# Design review: a minibinder against a Prevotellaceae ArsR family regulator

The starting design was a 63-residue, three-helix minibinder that lay against a mostly helical surface of its target, an ArsR family transcriptional regulator from Prevotellaceae. All structures and binding outcomes here were predicted by computation, and none was measured in an assay.

Target sequence: MEDKDFNRIKVVLVEHKGLDDKKCEALLLDSLKDHGSLTKPEIVRLLWDVLPDQLDDKQKEYKINNLLRKLRKEGKISNTTIAGNKSTWALVNG

Starting design: SEAELERRLKERLKPVVREQLEERLGGDKERARNYFRGRAIEIAEQSERLKPILARAIDSVLQ

This is the structural model for those sequences.
């Protein structure tokens, strides 16, 4: 786990391509596990810089909203509306 | 040791992390932390053991 592994790490850290949808989901689920819950703005900040650079702002927002809808539909996350029409998202636990 | 690997990663990655912080992320450490958490997910596909060690090294550099 020496120079070969280190060089691979460097390549990944400087790559310009964004995460695919499955990895974006994994990142969100990991962060919800770590923090218990996140607001919508916190989720946007979490994912914004990992999405593909070629997406414009509207495309990034659309992708984040679709990801949230997909995970909610799958029963993995749920949301609760809080004051000011903001929502808090959390994992659905057993 | 895991602590020694973490120290070596911190030292070897510092210039890379610093460059990405300034060039891509405008010096914003919170954005950088989020970006590099995503990069750690990419690395976890290759080595789950490295993910937490790398995350700690990067957090230390960004501190």
């Amino acid at each position: 786990m020496e120079d070969k592994d280190f060089n691979r790490i460097k390549v990944v850290l400087v790559e310009h391509k964004g995460l695919d949808d499955k990895k974006c989901e994994a990142l969100l689920l990991d962060s919800l596990k770590d923090h218990g819950s996140l607001t919508k703005p916190e989720i946007v900040r979490l994912l914004w810089d990992v999405l593909p650079d070629q997406l414009d702002d509207k495309q990034k927002e659309y992708k984040i909203n679709n990801l949230l809808r997909k995970l909610r539909k799958e029963g993995k996350i749920s949301n609760t509306t809080i004051a000011g029409n903001k929502s808090t998202w959390a994992l659905v636990n057993g | 040791s895991e602590a020694e690997l973490e120290r070596r990663l911190k030292e070897r990655l510092k210039p890379v992390v610093r460059e990405q912080l300034e060039e891509r992320l405008g010096g914003d450490k919170e954005r950088a932390r989020n970006y590099f958490r995503g990069r750690a997910i990419e690395i976890a596909e290759q080595s789950e053991r490295l993910k937490p060690i790398l995350a700690r090294a990067i957090d230390s550099v960004l501190q």

The binder's first helix ran along target F6, I9, K10, L13 and V14. Its second helix covered target V12 and L13, reaching K23 and L27 in one direction and R45, L46 and D49 in another. The third helix touched target I9 and formed a salt bridge with target D30. Each variant was made from, and compared with, the best design up to that point, called the working design.

## 1. R to L at position 39

The binder was changed from R to L at position 39, and the predicted outcome was a decline in binding. In helix 2, R39 had rested against target V12 and L13 and formed a salt bridge with target E15. With leucine, the binder could not be placed reliably. A shorter, branched side chain may have lacked the reach this site needed.

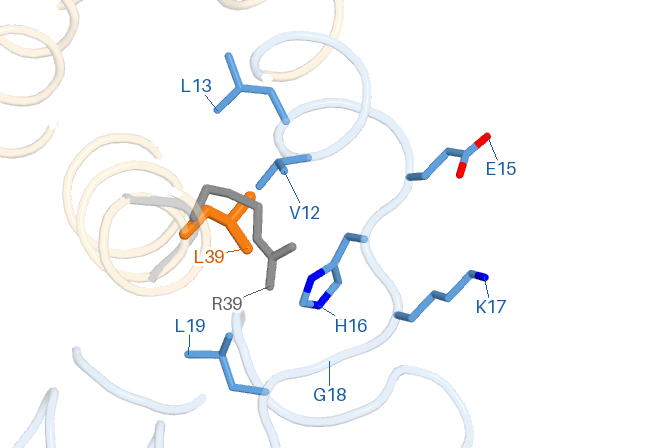
R to L at position 39, with the old side chain in gray, the new one in orange, and target residues including V12, L13 and E15 in blue. Here and below, any dashes link polar atoms that lie close in one sampled model; the discussion ignores those that don't recur across predictions.

## 2. R to M at position 39

Put simply, R to M at position 39 was predicted to leave the binder sticking about as tightly as before. Methionine gave up the salt bridge but kept target V12 and L13 and added H16, L19 and V50. Elsewhere, binder L13 lost some packing and binder Y35 lost a hydrogen bond. The wider contact of a flexible side chain may have offset these losses, suggesting that charge was not essential here. The starting design stayed in place.

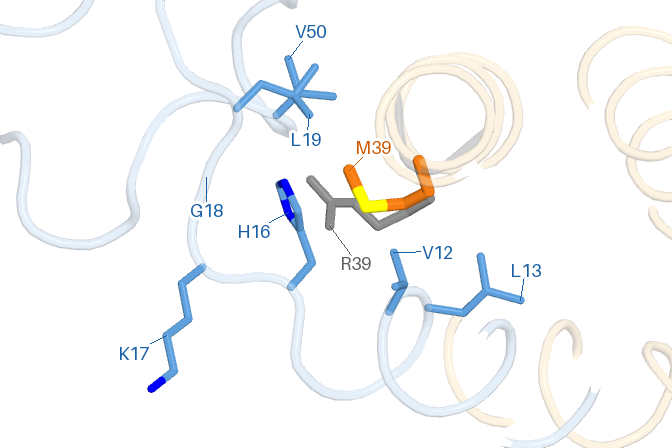
R to M at position 39, shown with target V12, L13, H16, L19 and V50.

## 3. R to K at position 31

Binding was modelled for R to K at position 31, and the mutation hurt it. R31, in helix 2, had lain against target D49 and paired with its charge. Lysine preserved the positive charge, yet no dependable binding pose emerged. The pairing may have needed arginine's longer reach or its broad, hydrogen-bonding guanidinium group.

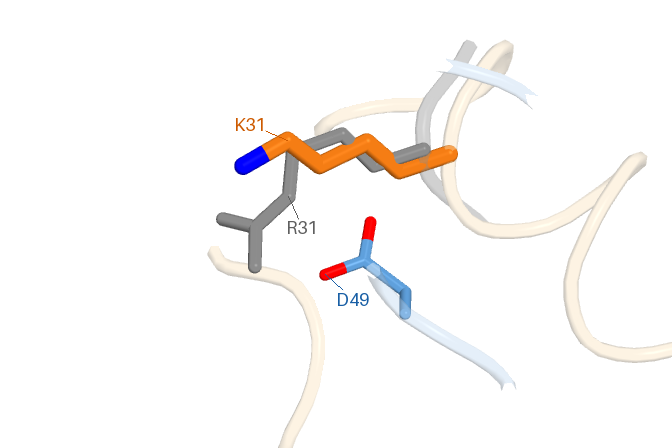
R to K at position 31, shown with target D49.

## 4. L to Y at position 9

The reading on L to Y at position 9 was a predicted loss in affinity. This helix 1 leucine had only grazed target I9, and the tyrosine variant had no convincing placement. So slight a contact did not explain the decline, although a large ring may have fitted poorly between the binder's helices and the target.

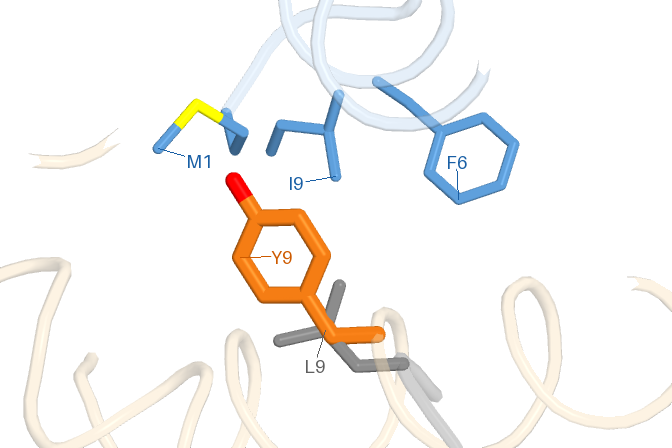
L to Y at position 9, shown with target M1, F6 and I9.

## 5. I to Y at position 43

For I to Y at position 43, the computed call was worse binding. From helix 2, I43 had nestled against the nonpolar side chains of target I9 and V12. With tyrosine, the arrangement of the complex became uncertain. The likely problem was a bulky ring with a polar tip in a space suited to a compact aliphatic group.

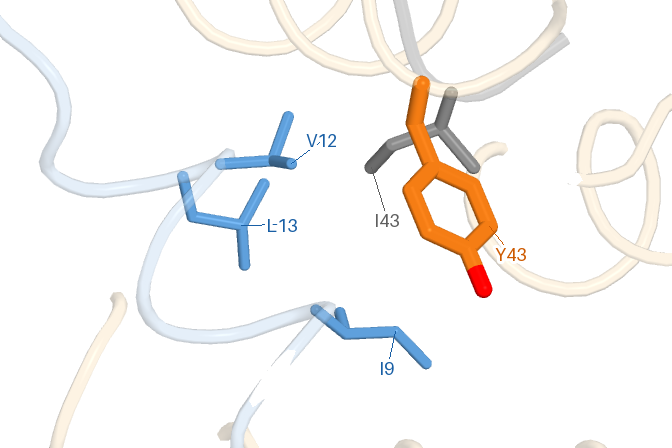
I to Y at position 43, shown with target I9, V12 and L13.

## 6. R to K at position 39

With R to K at position 39, the complex was expected to be more stable. Lysine kept the packing against target V12 and L13, and replaced the E15 salt bridge with hydrogen bonds to the target backbone at V12 and E15. Binder E42 meanwhile lost its salt bridge to target K23.

The target passed from helix into loop here, and exposed carbonyls at a helix end are good partners for an ammonium group. Taken with leucine and methionine, the result suggested that a long, flexible side chain fitted the site and that lysine's tip added a benefit. This variant became the working design.

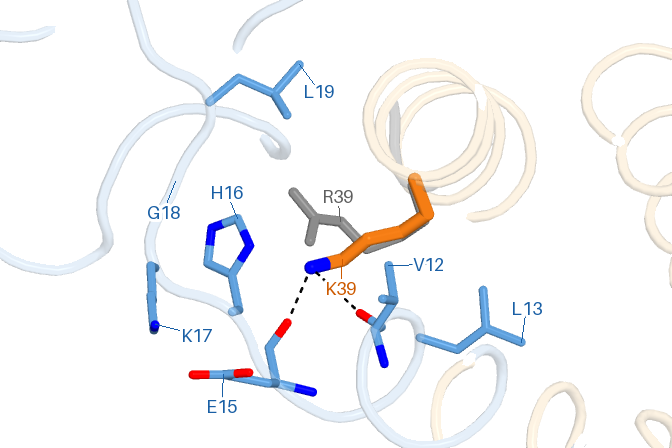
R to K at position 39, shown with target V12, L13 and E15 through L19.

## 7. E to V at position 42

The binder was changed from E to V at position 42, and predicted binding improved. This helix 2 glutamate, now without its salt bridge, had lain against target V12, L19 and K23. Valine retained the V12 and K23 contacts, while binder V16 lost touch with target L13. A small nonpolar group probably suited these hydrocarbon surfaces better than an unpaired carboxylate. The mutation was carried forward alongside K39.

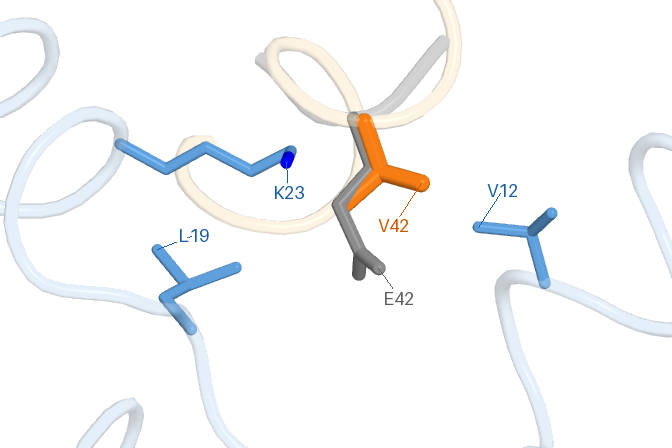
E to V at position 42, shown with target V12, L19 and K23.

## 8. L to K at position 9

In short, L to K at position 9 was predicted to make the binder stick far less tightly. In the working design, L9 touched target M1, but the lysine variant gave no trustworthy pose. Since tyrosine had also fared badly, the position seemed to prefer a moderate-sized nonpolar side chain, perhaps partly for the binder's own packing.

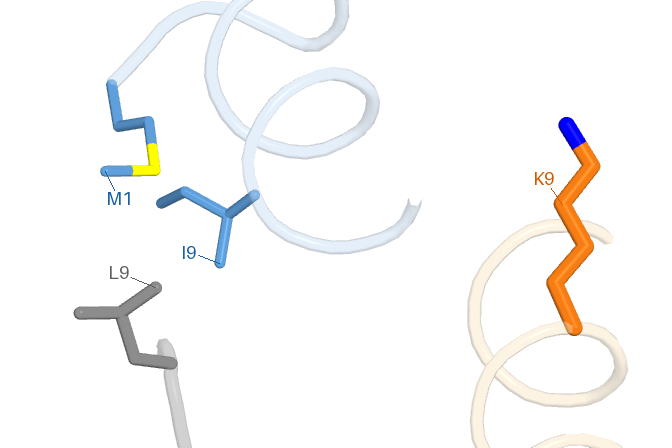
L to K at position 9, with the variant laid onto the earlier design's pose and shown with target M1 and I9.

## 9. L to V at position 5

Binding was computed for L to V at position 5, which neither helped nor hurt appreciably. Near the start of helix 1, L5 had leaned on target M1, and the shorter valine scarcely reached it. This contact with the end of the target chain apparently contributed little. Leucine was retained.

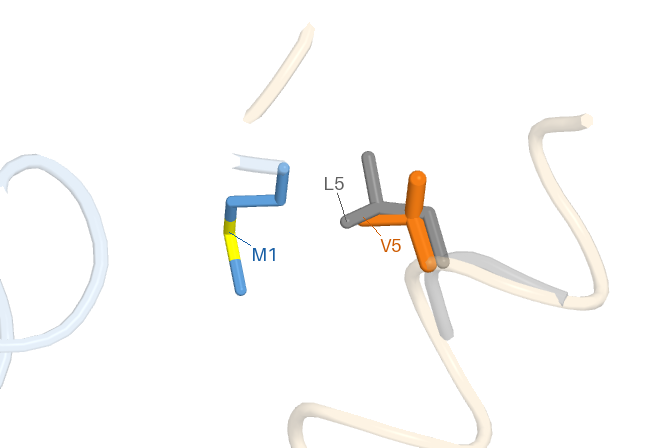
L to V at position 5, shown with target M1.

## 10. R to K at position 12

R to K at position 12 read as no real difference in predicted affinity. Lysine preserved this helix 1 position's contact with target F6 but dropped the salt bridge to target D3. That ion pair therefore looked dispensable, while either residue could offer a hydrocarbon stem to the aromatic ring. The working design kept arginine.

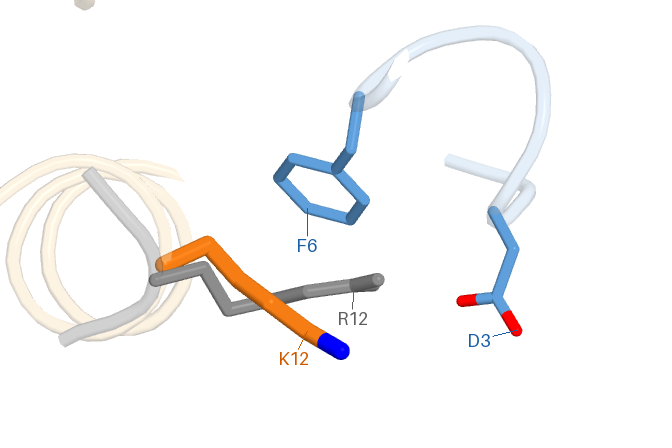
R to K at position 12, shown with target D3 and F6.

## 11. L to F at position 5

For L to F at position 5, the computed call was about the same binding. The ring touched target D5 as well as M1, and several packing contacts shifted elsewhere, with binder L9 replacing binder L13 against target I9. Neither a smaller nor a larger nonpolar residue had mattered, which suggested a tolerant edge position. The mutation was not kept.

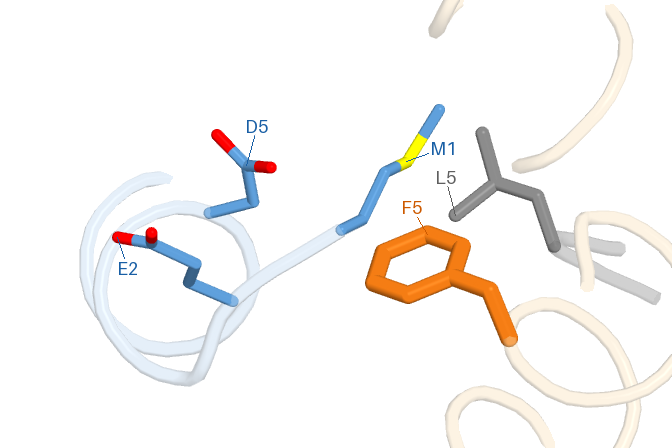
L to F at position 5, shown with target M1, E2 and D5.

## 12. L to E at position 54

Once the binder acquired L to E at position 54, the complex was predicted to be far less stable. L54 had brought helix 3 against target I9, and the glutamate variant could not be positioned with confidence. Placing a carboxylate in a nonpolar contact probably carried a heavy desolvation cost, and may also have unsettled the binder's fold.

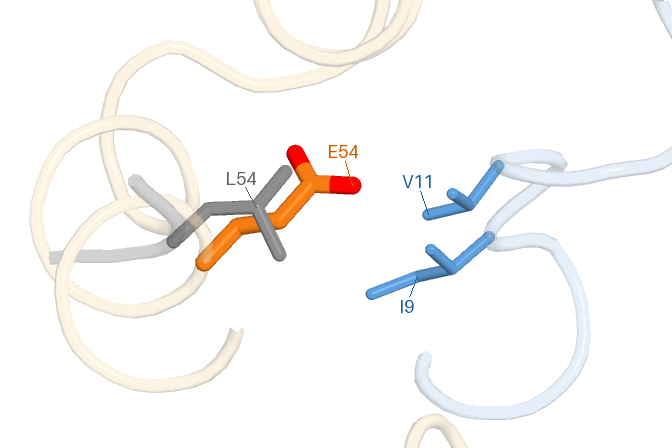
L to E at position 54, shown with target I9 and V11.

## 13. N to L at position 34

The binder was changed from N to L at position 34, with essentially no change in modelled binding. In helix 2, N34 had hydrogen-bonded to the backbone of target R45 and touched L46. Leucine lost the bond but packed against both residues. Binder E30 lost its salt bridge to target R45, and binder Y35 its bond to the target E15 backbone, while binder R37 gained contacts with target L27 and D30. These exchanges apparently balanced, and asparagine stayed.

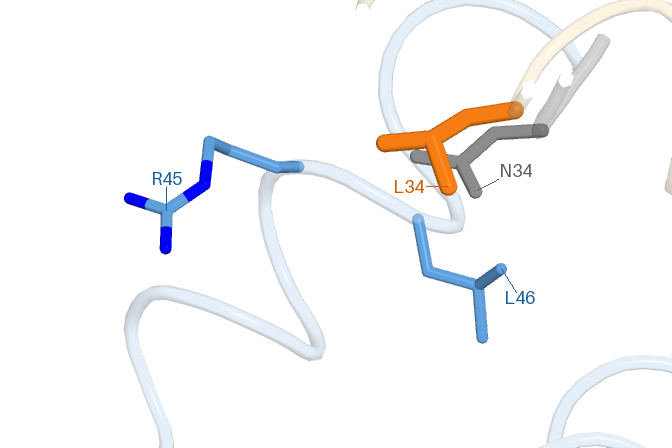
N to L at position 34, shown with target R45 and L46.

## 14. L to F at position 50

Put simply, L to F at position 50 made the binder hold less tightly in the prediction. This helix 3 residue moved from touching target M1 to touching target D5. An aromatic ring beside a carboxylate may have been a poor trade, although binder V16 and R37 gained packing, so the contacts gave no clear explanation.

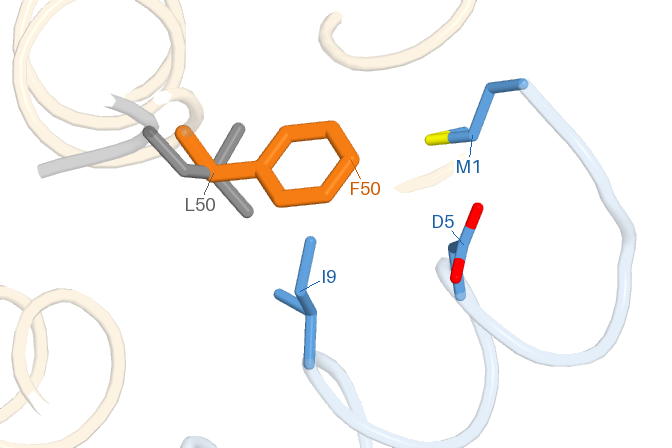
L to F at position 50, shown with target M1, D5 and I9.

## 15. K to I at position 51

Binding was modelled for K to I at position 51, which hurt it badly. K51 had tied helix 3 to target D30 through a salt bridge, whereas isoleucine found no lasting contact. Binder L54 also came away from target I9, and binder E30 from target R45. Binder R37 picked up a salt bridge to target D30 without rescuing the variant, so the lysine may have mattered for holding helix 3 in place.

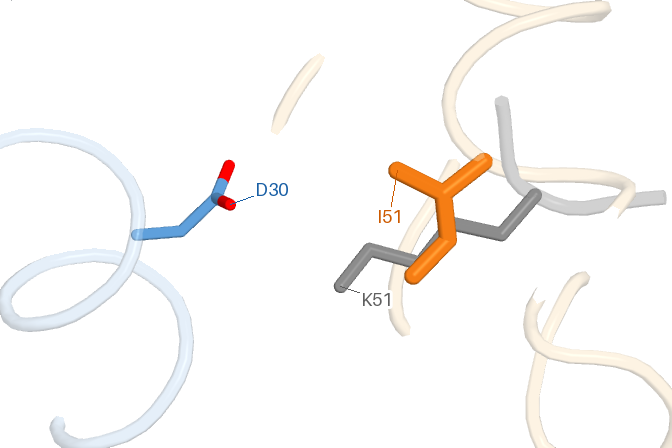
K to I at position 51, shown with target D30.

## 16. N to D at position 34

The reading on N to D at position 34 was a large predicted loss in affinity. Aspartate still touched target L46 but lost the hydrogen bond to the R45 backbone, and binder E30 and Y35 lost the same interactions as in the leucine variant. Because leucine had tolerated all those losses, the negative charge was the likelier cause, perhaps through partial burial or repulsion from target D49.

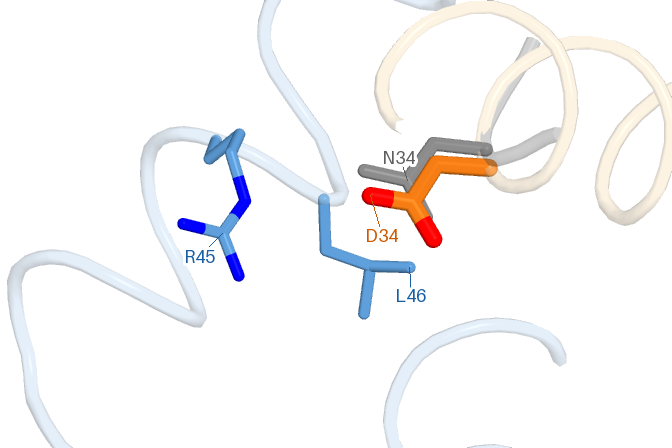
N to D at position 34, shown with target R45 and L46.

## 17. A to L at position 40

For A to L at position 40, the computed call was better binding. Neither residue at this helix 2 position made persistent contact with the target. Elsewhere, binder Q20, R24 and R37 gained packing against target V14, H16 and L27, respectively, while binder L13 lost some packing and binder Y35 a hydrogen bond. Leucine may have acted indirectly by adjusting how the binder's helices sat together, but the contacts did not establish this. The mutation was kept.

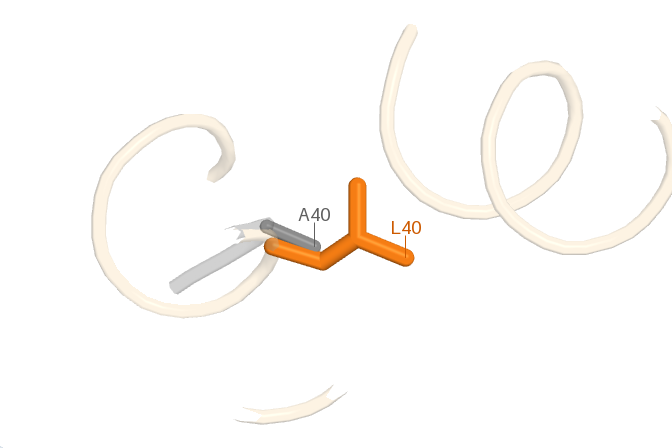
A to L at position 40, with no target residue close enough to be drawn.

## The final design and what the target wanted

The best design overall combined R to K at position 39, A to L at position 40 and E to V at position 42. It was predicted to bind far better than the starting design, and its interface was modelled with confidence.

Final design: SEAELERRLKERLKPVVREQLEERLGGDKERARNYFRGKLIVIAEQSERLKPILARAIDSVLQ

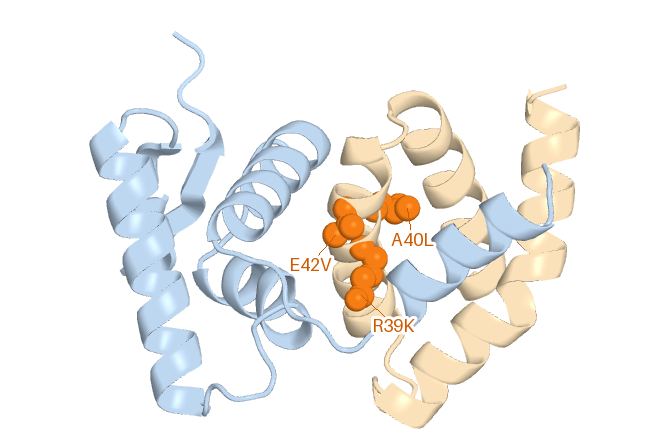
The whole final complex, with the target in pale blue, the binder in pale orange and the side chains that differ from the start as orange spheres.

The predictions favored aliphatic side chains around target I9 and V12, supplied by binder V42, I43 and L54, with leucines at positions 9, 40 and 50 in support. Around this nonpolar center they favored specific basic residues: K39 for the target backbone at V12 and E15, R31 for target D49, and K51 for target D30. Binder position 34 did best with a neutral residue, while positions 5 and 12 tolerated the substitutions tried.

The changes to avoid, on these predictions, were aromatic rings at binder positions 9, 43 and 50, lysine at 9, and acidic residues at 34 and 54. The same held for leucine at 39, isoleucine at 51, and even the charge-preserving lysine at 31.